Nanobody designs against a Pirellulaceae redoxin domain-containing protein

The target, a redoxin domain-containing protein from Pirellulaceae: MSRPLCTALQLIVLLCHAPNVGAIDPVGTLDSTNLSPISVIDADGDVINVQTINVPTLLARKPITIIFVKHDCPVANSYMPTLNRLFERVDRSQMNFAFVYPSQSISVADVESHCRQYQIKVPVYIDTDLQLARTLDATVTPEAVVLDSTGAVRYRGRIDDRIVGYGKRRPSATRDDLAEAITDVLSNHPVRVPETKAIGCIIPR

The starting nanobody, numbered sequentially along its chain: QVQLQESGGGLVQPGGSLRLSCAASGTTVSRNAMGWYRQAPGKERELVASIYSSGSTKYAESVEGRFTISRDNVKNTLYLQMNSLKPEDTAMYYCRDILSGSWGQGTQVTVSS

The predicted pose of the binder on its target:
Amino acid sequence: MSRPLCTALQLIVLLCHAPNVGAIDPVGTLDSTNLSPISVIDADGDVINVQTINVPTLLARKPITIIFVKHDCPVANSYMPTLNRLFERVDRSQMNFAFVYPSQSISVADVESHCRQYQIKVPVYIDTDLQLARTLDATVTPEAVVLDSTGAVRYRGRIDDRIVGYGKRRPSATRDDLAEAITDVLSNHPVRVPETKAIGCIIPR
Amino acid sequence: QVQLQESGGGLVQPGGSLRLSCAASGTTVSRNAMGWYRQAPGKERELVASIYSSGSTKYAESVEGRFTISRDNVKNTLYLQMNSLKPEDTAMYYCRDILSGSWGQGTQVTVSS
Repeated sequence: MSRPLCTALQLIVLLCHAPNVGAIDPVGTLDSTNLSPISVIDADGDVINVQTINVPTLLARKPITIIFVKHDCPVANSYMPTLNRLFERVDRSQMNFAFVYPSQSISVADVESHCRQYQIKVPVYIDTDLQLARTLDATVTPEAVVLDSTGAVRYRGRIDDRIVGYGKRRPSATRDDLAEAITDVLSNHPVRVPETKAIGCIIPR
Repeated sequence: QVQLQESGGGLVQPGGSLRLSCAASGTTVSRNAMGWYRQAPGKERELVASIYSSGSTKYAESVEGRFTISRDNVKNTLYLQMNSLKPEDTAMYYCRDILSGSWGQGTQVTVSS
């Protein structure tokens, strides 16, 4: 059983000294994070190749929403319909999306099976050494991080407020935190609520 | 396909009012983040007002207190009520579905004596 080789990630997220701008220091100081490539087969049988990518390549000079997920996390899985609908509503020429699996032990086969089951059609990556999760301060799945075109973190937190606590959920969300954060980024405005507490499955350290 | 059609622009005197409308199809204005932008000659397009799916609103500092964004869910139409208009409000005004990135063709507002 082989694991992809990953470069040890140095913490390069600088402390933010400007608390009112709704951003953390640009991720552009991240220079050595590598994501493990996987091949994904979509619902039509086509192979979607995922190459080894460092963080600057992932940004591609436009905003990106990164969502940390795990194949065996019931909370993350319950959000897949919501996330798929959001992906369909957002113009991909304005913003990239990626799922990141923060796991030392998940196999490519597990990821492929998960993507088929939930009809995931955006790039997926395995964060084998948890370097990206640490750098973006992601602690649970599902947790979303929105970065603008400069690499600054504009939002970190939950998808919405439908999951109130463990074993507790609303019939429908009353706050669409991720969608509102994306709206603010695409409008060139500070994110109104730049941080929320995500509830989900703990990312092992 | 999102389609957006603005109307209600025109010539108005300083201090006057206009109400812009944006008829939408292919999107539901009550469920999507919508915005009004404007572009004056030689300037970049700027956000004037936006409304989130929740109904919360946000305004550019230059129009706050004078402009009001609203929507009619039955007519699937976005509105911009513009009061106390000033010559610097002269611009082409555009409706936008913010997440899809779709724009209308625009409606001209001219504020002059």

All structures here are modeled, and the effects on binding are estimates that no experiment has tested.

The first design makes the change Leu99Val in CDR3 and underperforms the starting nanobody in silico by a wide margin. Binder Leu99 lies against target Val90 and Ile182, and its backbone hydrogen-bonds to that of target Asp91. With valine, the model cannot place the binder reliably. A shorter side chain that branches right beside the backbone may fit this hydrophobic spot poorly. The starting sequence remains the template.

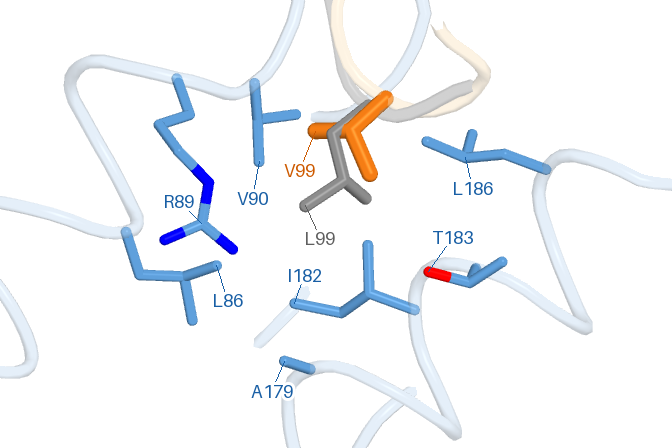
Leu99Val near target Arg89, Val90 and Ile182, with the old side chain in gray, the new one in orange and the target's residues in blue. Only one of the repeated predictions is pictured each time, with dashes for its possible hydrogen bonds; the text follows the consensus of the predictions, so the two can differ.

Arg96Leu, also in CDR3, underperforms in silico. The binder's arginine hydrogen-bonds to target Gln94 and to the backbone of target Leu186. Leucine has neither the reach nor the polar tip for these bonds, which is a likely reason that the binding mode becomes uncertain. Arg96 stays.

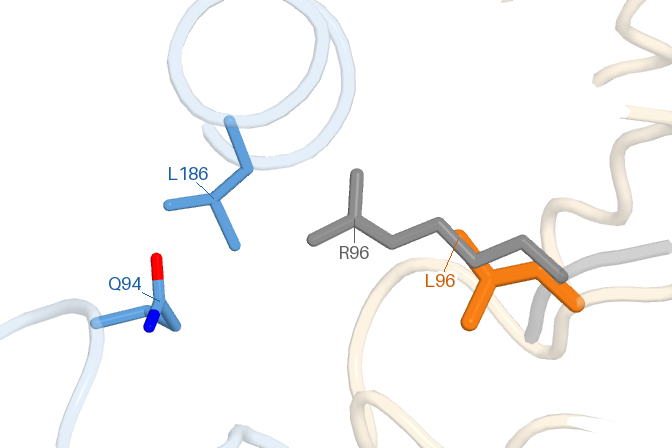
Arg96Leu beside target Gln94 and Leu186.

With Ile98Leu in the same loop, the design underperforms the template in silico. Binder Ile98 rests on Thr183 in a target helix, while the leucine variant has no dependable placement. The two side chains match in size and are both hydrophobic, so the position appears sensitive to shape.

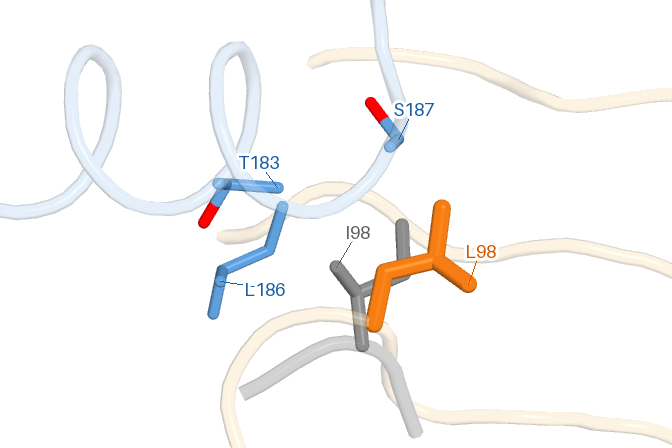
Ile98Leu with target Thr183, Leu186 and Ser187.

Next comes Ser100Phe in CDR3, which heavily underperforms in silico. Binder Ser100 meets the target through a hydrogen bond between its own backbone and that of Arg89. Phenylalanine could in principle make the same bond, yet no trustworthy complex emerges. Its ring may crowd a place where the two chains must approach closely, and the serine is retained.

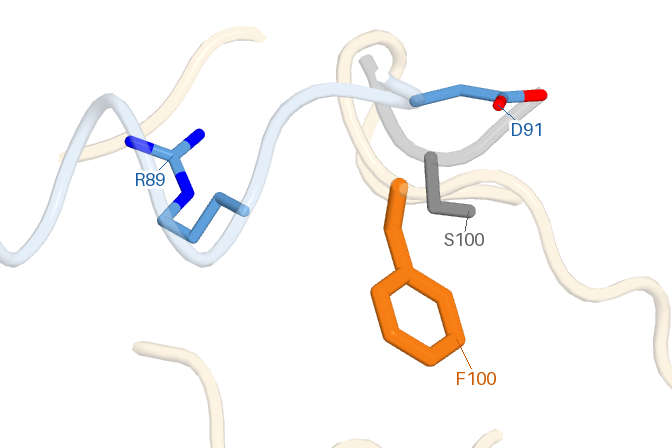
Ser100Phe next to target Arg89 and Asp91.

Ile98Asp returns to the middle of CDR3, and in silico it underperforms severely. The isoleucine's contact with target Thr183 gives way to an unresolved interface. A carboxylate is costly to pull out of water and is probably ill suited to lying against this part of the helix. Taken with the leucine result, this suggests that position 98 needs both nonpolar character and a particular shape.

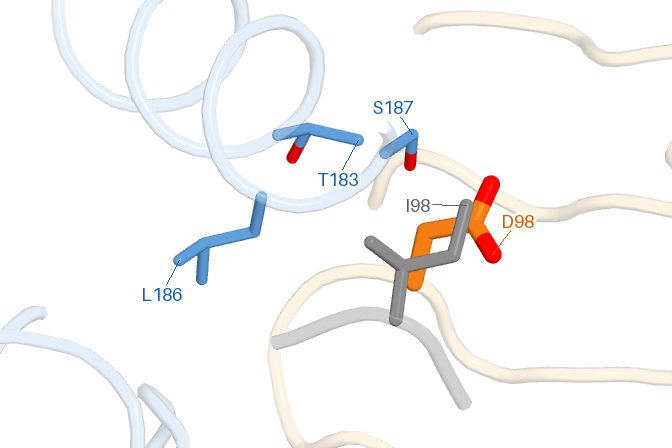
Ile98Asp alongside target Thr183, Leu186 and Ser187.

In CDR2, Tyr52Glu underperforms the template in silico. Binder Tyr52 lies across target Glu180, Thr183 and Asp184 and hydrogen-bonds to Asp184. The glutamate variant does not settle into a clear binding mode. It removes a broad ring and would bring negative charge to an already acidic helix face, and either could account for the decline. The template is still the starting sequence.

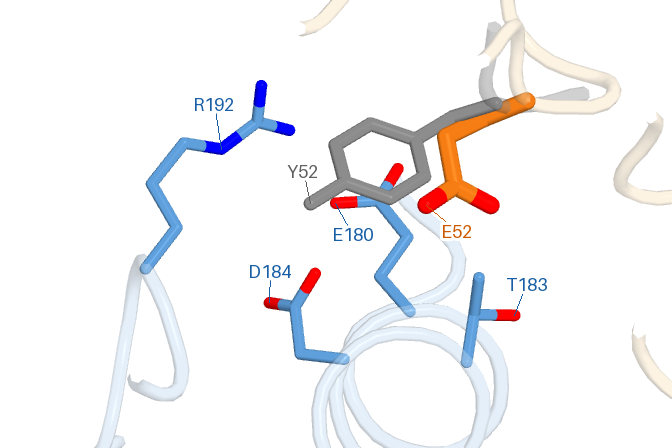
Tyr52Glu among target Glu180, Thr183, Asp184 and Arg192.

The design carrying Lys58Arg, in CDR2, outperforms the template in silico by a large margin. Binder Lys58 sits against target His189 and hydrogen-bonds to the backbone of target Pro190. Arginine keeps these contacts and adds a salt bridge with target Asp184. Its wide, flat guanidinium group offers hydrogen bonds in several directions, which plausibly lets it engage the helix and the following loop at once. This design becomes the template.

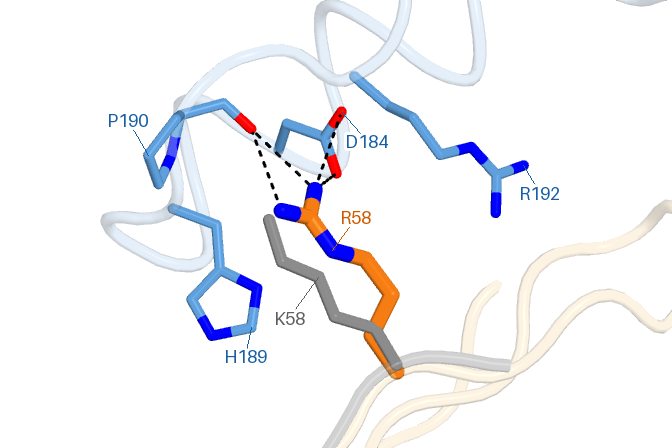
Lys58Arg with target Asp184, His189, Pro190 and Arg192.

On this template, the CDR3 change Leu99Arg greatly underperforms in silico. Binder Leu99 now nestles against target Arg89 and Val90, and its backbone bonds to the Asp91 backbone and to Gln94. With arginine, the model loses a well-defined complex. A positive charge is probably unwelcome on a largely nonpolar patch bordered by the target's own Arg89, so leucine stays.

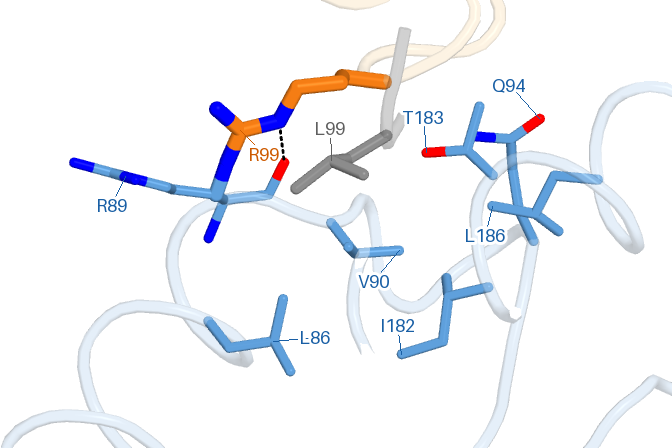
Leu99Arg near target Arg89, Val90 and Gln94.

Ser56Thr in CDR2 performs on a par with the template in silico. Serine and threonine alike only graze target Arg192. Binder Arg58 picks up a contact with that same arginine, without evident benefit. The extra methyl group seems to matter little at the edge of the interface, and the change is not carried forward.

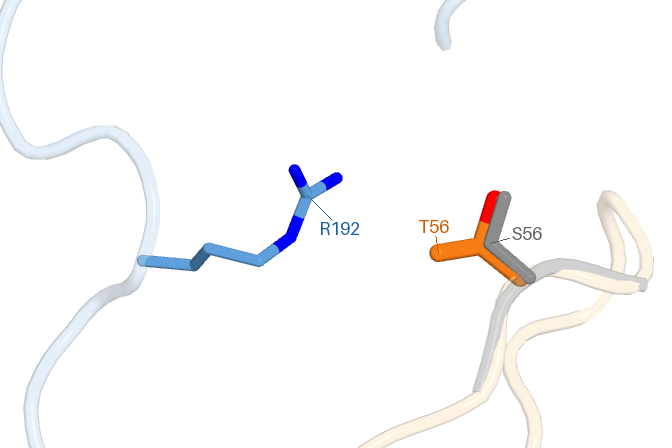
Ser56Thr beside target Arg192, with the old binder laid onto the new pose.

At the same position, Ser56Gly outperforms the template in silico. Glycine gives up the serine's faint touch on target Arg192 and makes no consistent contact of its own. Elsewhere, binder Ser53 gains a hydrogen bond to target Arg89, binder Ile98 reaches target Ser187, and binder Arg58 lies against target Arg192. That last contact also appears with threonine, so it is unlikely to explain the gain alone. Glycine permits backbone angles that serine and threonine disfavor, and it may help CDR2 settle. The template now carries Ser56Gly/Lys58Arg.

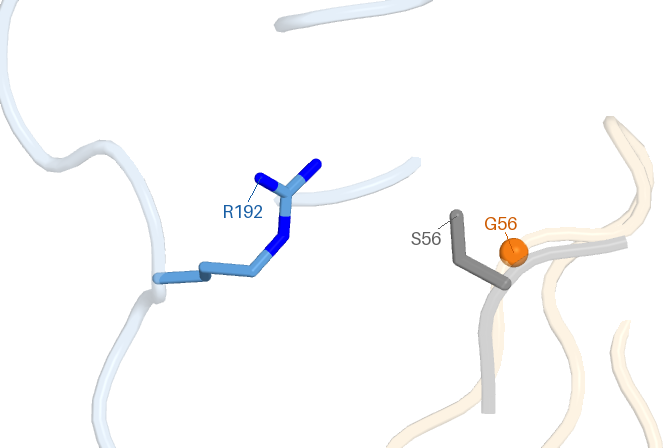
Ser56Gly and target Arg192.

Tyr52Asp in CDR2 underperforms this template sharply in silico. The tyrosine's packing on the target helix and its hydrogen bond to Asp184 disappear. Aspartate forms a salt bridge with target Arg192 but also sits close to the like charge of target Glu180. Binder Arg96 and Ile98 lose their contacts with target Leu186, and binder Ser53 loses its bond to target Arg89, although binder Asn32 and Leu99 gain contacts with target Arg89 and Ile182, respectively. As with glutamate, an acid appears to be a poor substitute for the ring, even when it finds a charged partner.

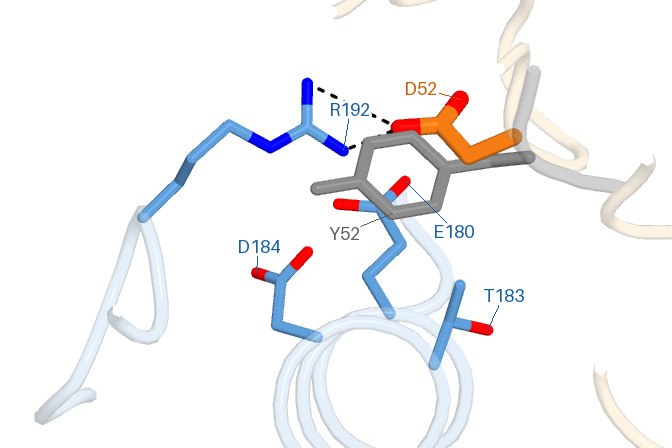
Tyr52Asp amid target Glu180, Thr183, Asp184 and Arg192.

Arg58Gly removes a CDR2 side chain, and the design underperforms in silico by a long way. In the template, binder Arg58 forms the salt bridge with target Asp184, hydrogen-bonds to His189 and the Pro190 backbone, and packs against His189 and Arg192. Glycine merely brushes Arg192. Meanwhile, the hydrogen bond to target Arg89 passes from binder Ser53 to Asn32. The arginine's network seems to be worth much more than any repulsion it meets from target Arg192, and Arg58 is kept.

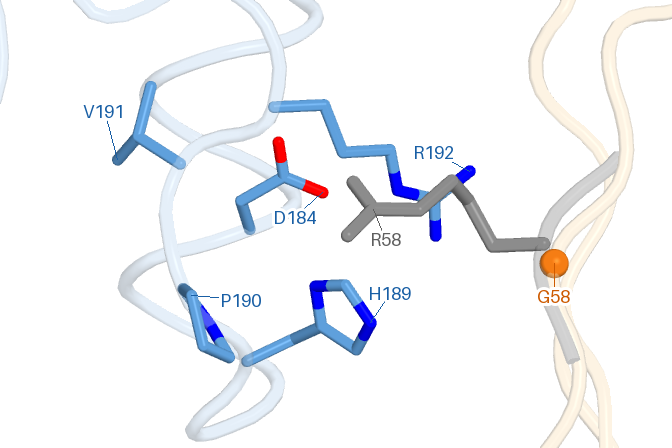
Arg58Gly with target Asp184, His189, Pro190 and Arg192.

Leu99Val, now made on the Ser56Gly/Lys58Arg template, underperforms in silico. This time the complex is defined well enough to inspect. Like leucine, valine touches target Arg89 and Val90 and keeps the backbone bond with Asp91. However, its backbone no longer bonds to target Gln94, and binder Ser53 loses its bond to target Arg89. The improved CDR2 may hold the binder in place while valine still fits CDR3 less well than leucine does.

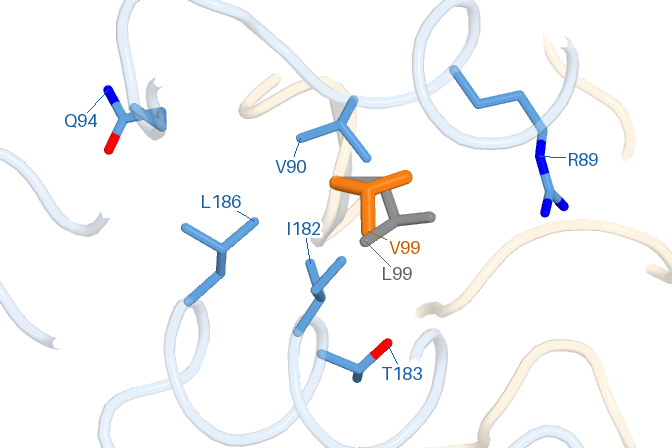
Leu99Val against target Arg89, Val90 and Gln94.

With Leu99Tyr at that CDR3 position, the design outperforms the template in silico. Tyrosine preserves the leucine's packing on target Arg89 and Val90 and its backbone bonds to Asp91 and Gln94. In CDR2, binder Ser53 and Ser54 lose their hydrogen bonds to target Arg89 and Glu180, respectively, so those bonds appear dispensable. The contacts alone do not explain the gain, though an aromatic ring may cover the valine and the arginine's long side chain more fully. Tyr99 joins the template.

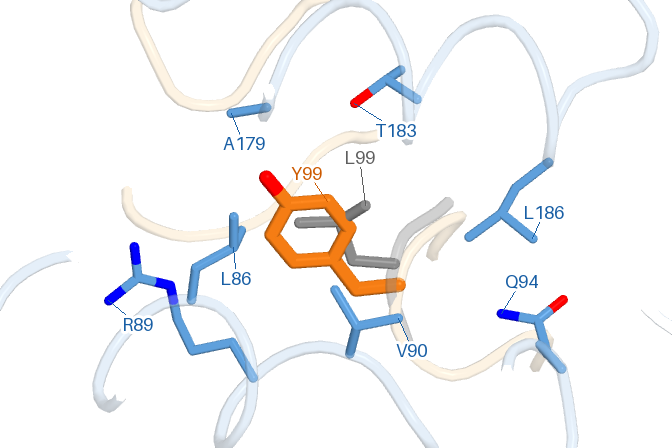
Leu99Tyr by target Arg89, Val90 and Gln94.

Tyr99Ile, made on the updated template, underperforms markedly in silico. Isoleucine retains the tyrosine's contacts with target Arg89, Val90 and Asp91 and also touches Thr183, but the backbone bond to Gln94 is gone. Binder Ile98 also loses contact with target Leu186. Hydrogen bonds from binder Asn32 to target Arg89 and from binder Ser54 to target Glu180 do not compensate. Isoleucine and valine both branch at the beta carbon and both lack the Gln94 bond, which suggests that such branching shifts the CDR3 backbone unfavorably. Tyr99 stays.

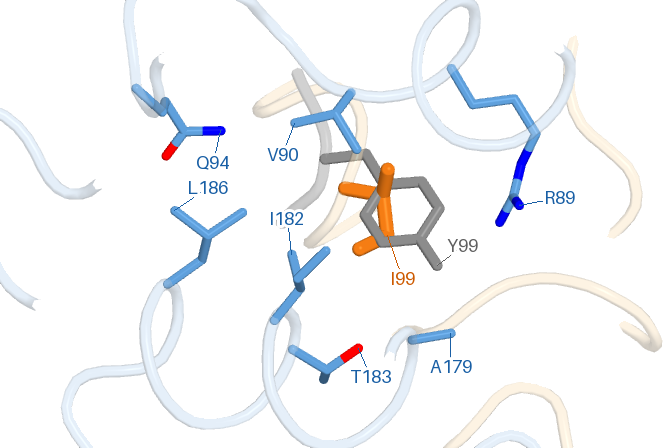
Tyr99Ile near target Arg89, Val90, Gln94 and Thr183.

In CDR1, Asn32Ile roughly matches the template in silico. Binder Asn32 has only a glancing contact with target Arg89 here, and isoleucine makes no lasting contact with the target. Trading a polar side chain for a nonpolar one with so little effect suggests that the position contributes little in this template. The change is not adopted.

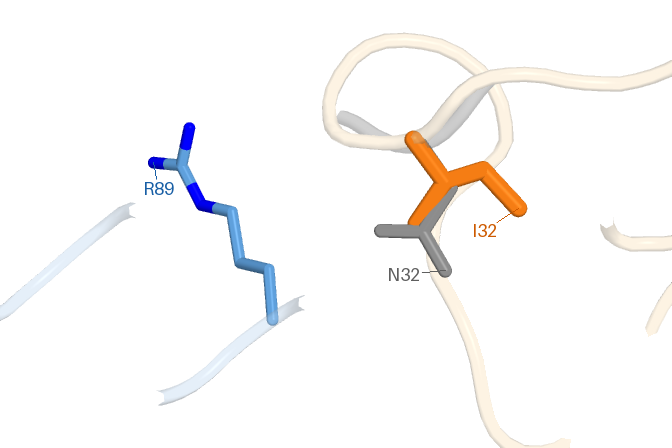
Asn32Ile next to target Arg89.

The best design overall is Ser56Gly/Lys58Arg/Leu99Tyr, which has a confidently modeled interface and far outperforms the starting nanobody in silico: QVQLQESGGGLVQPGGSLRLSCAASGTTVSRNAMGWYRQAPGKERELVASIYSSGGTRYAESVEGRFTISRDNVKNTLYLQMNSLKPEDTAMYYCRDIYSGSWGQGTQVTVSS

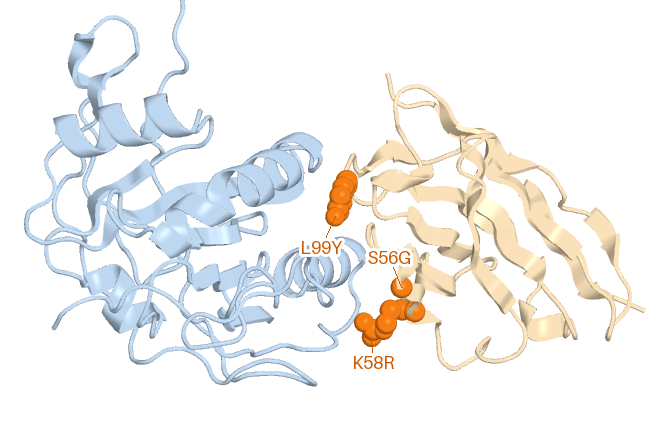
The whole final complex, with the target in pale blue, the binder in pale orange and the side chains that differ from the start as orange spheres.

The predictions favor a binder that holds two neighboring parts of this target. One is the helix face bearing Glu180, Thr183 and Asp184, together with the loop from His189 to Arg192. There they favor arginine at binder position 58, linking Asp184 to the loop, and tyrosine at 52, covering the helix and donating a hydrogen bond to Asp184. Glycine is preferred at binder position 56, probably for its backbone freedom. Binder Ala33 and framework Leu47 add packing on target Thr183 and on Ser187 and His189, respectively, but neither is varied in these designs.

The other part is the target stretch from Arg89 to Gln94, along with nearby Thr183 and Leu186, which CDR3 engages. The models favor arginine at binder position 96 for its bonds to target Gln94 and the Leu186 backbone, isoleucine at 98 against the helix, and serine over a bulky ring at 100. Position 99 does best with tyrosine, followed by leucine. Both are uncharged, lack beta branching and keep the backbone bonded to target Asp91 and Gln94.

The predictions argue against acids at binder positions 52 and 98, leucine at 96 or 98, loss of the side chain at 58, and arginine, valine or isoleucine at 99. Peripheral hydrogen bonds from binder Asn32, Ser53 and Ser54 come and go without tracking the outcome, so the modeled results favor protecting the contacts of positions 52, 58, 96, 98 and 99 first.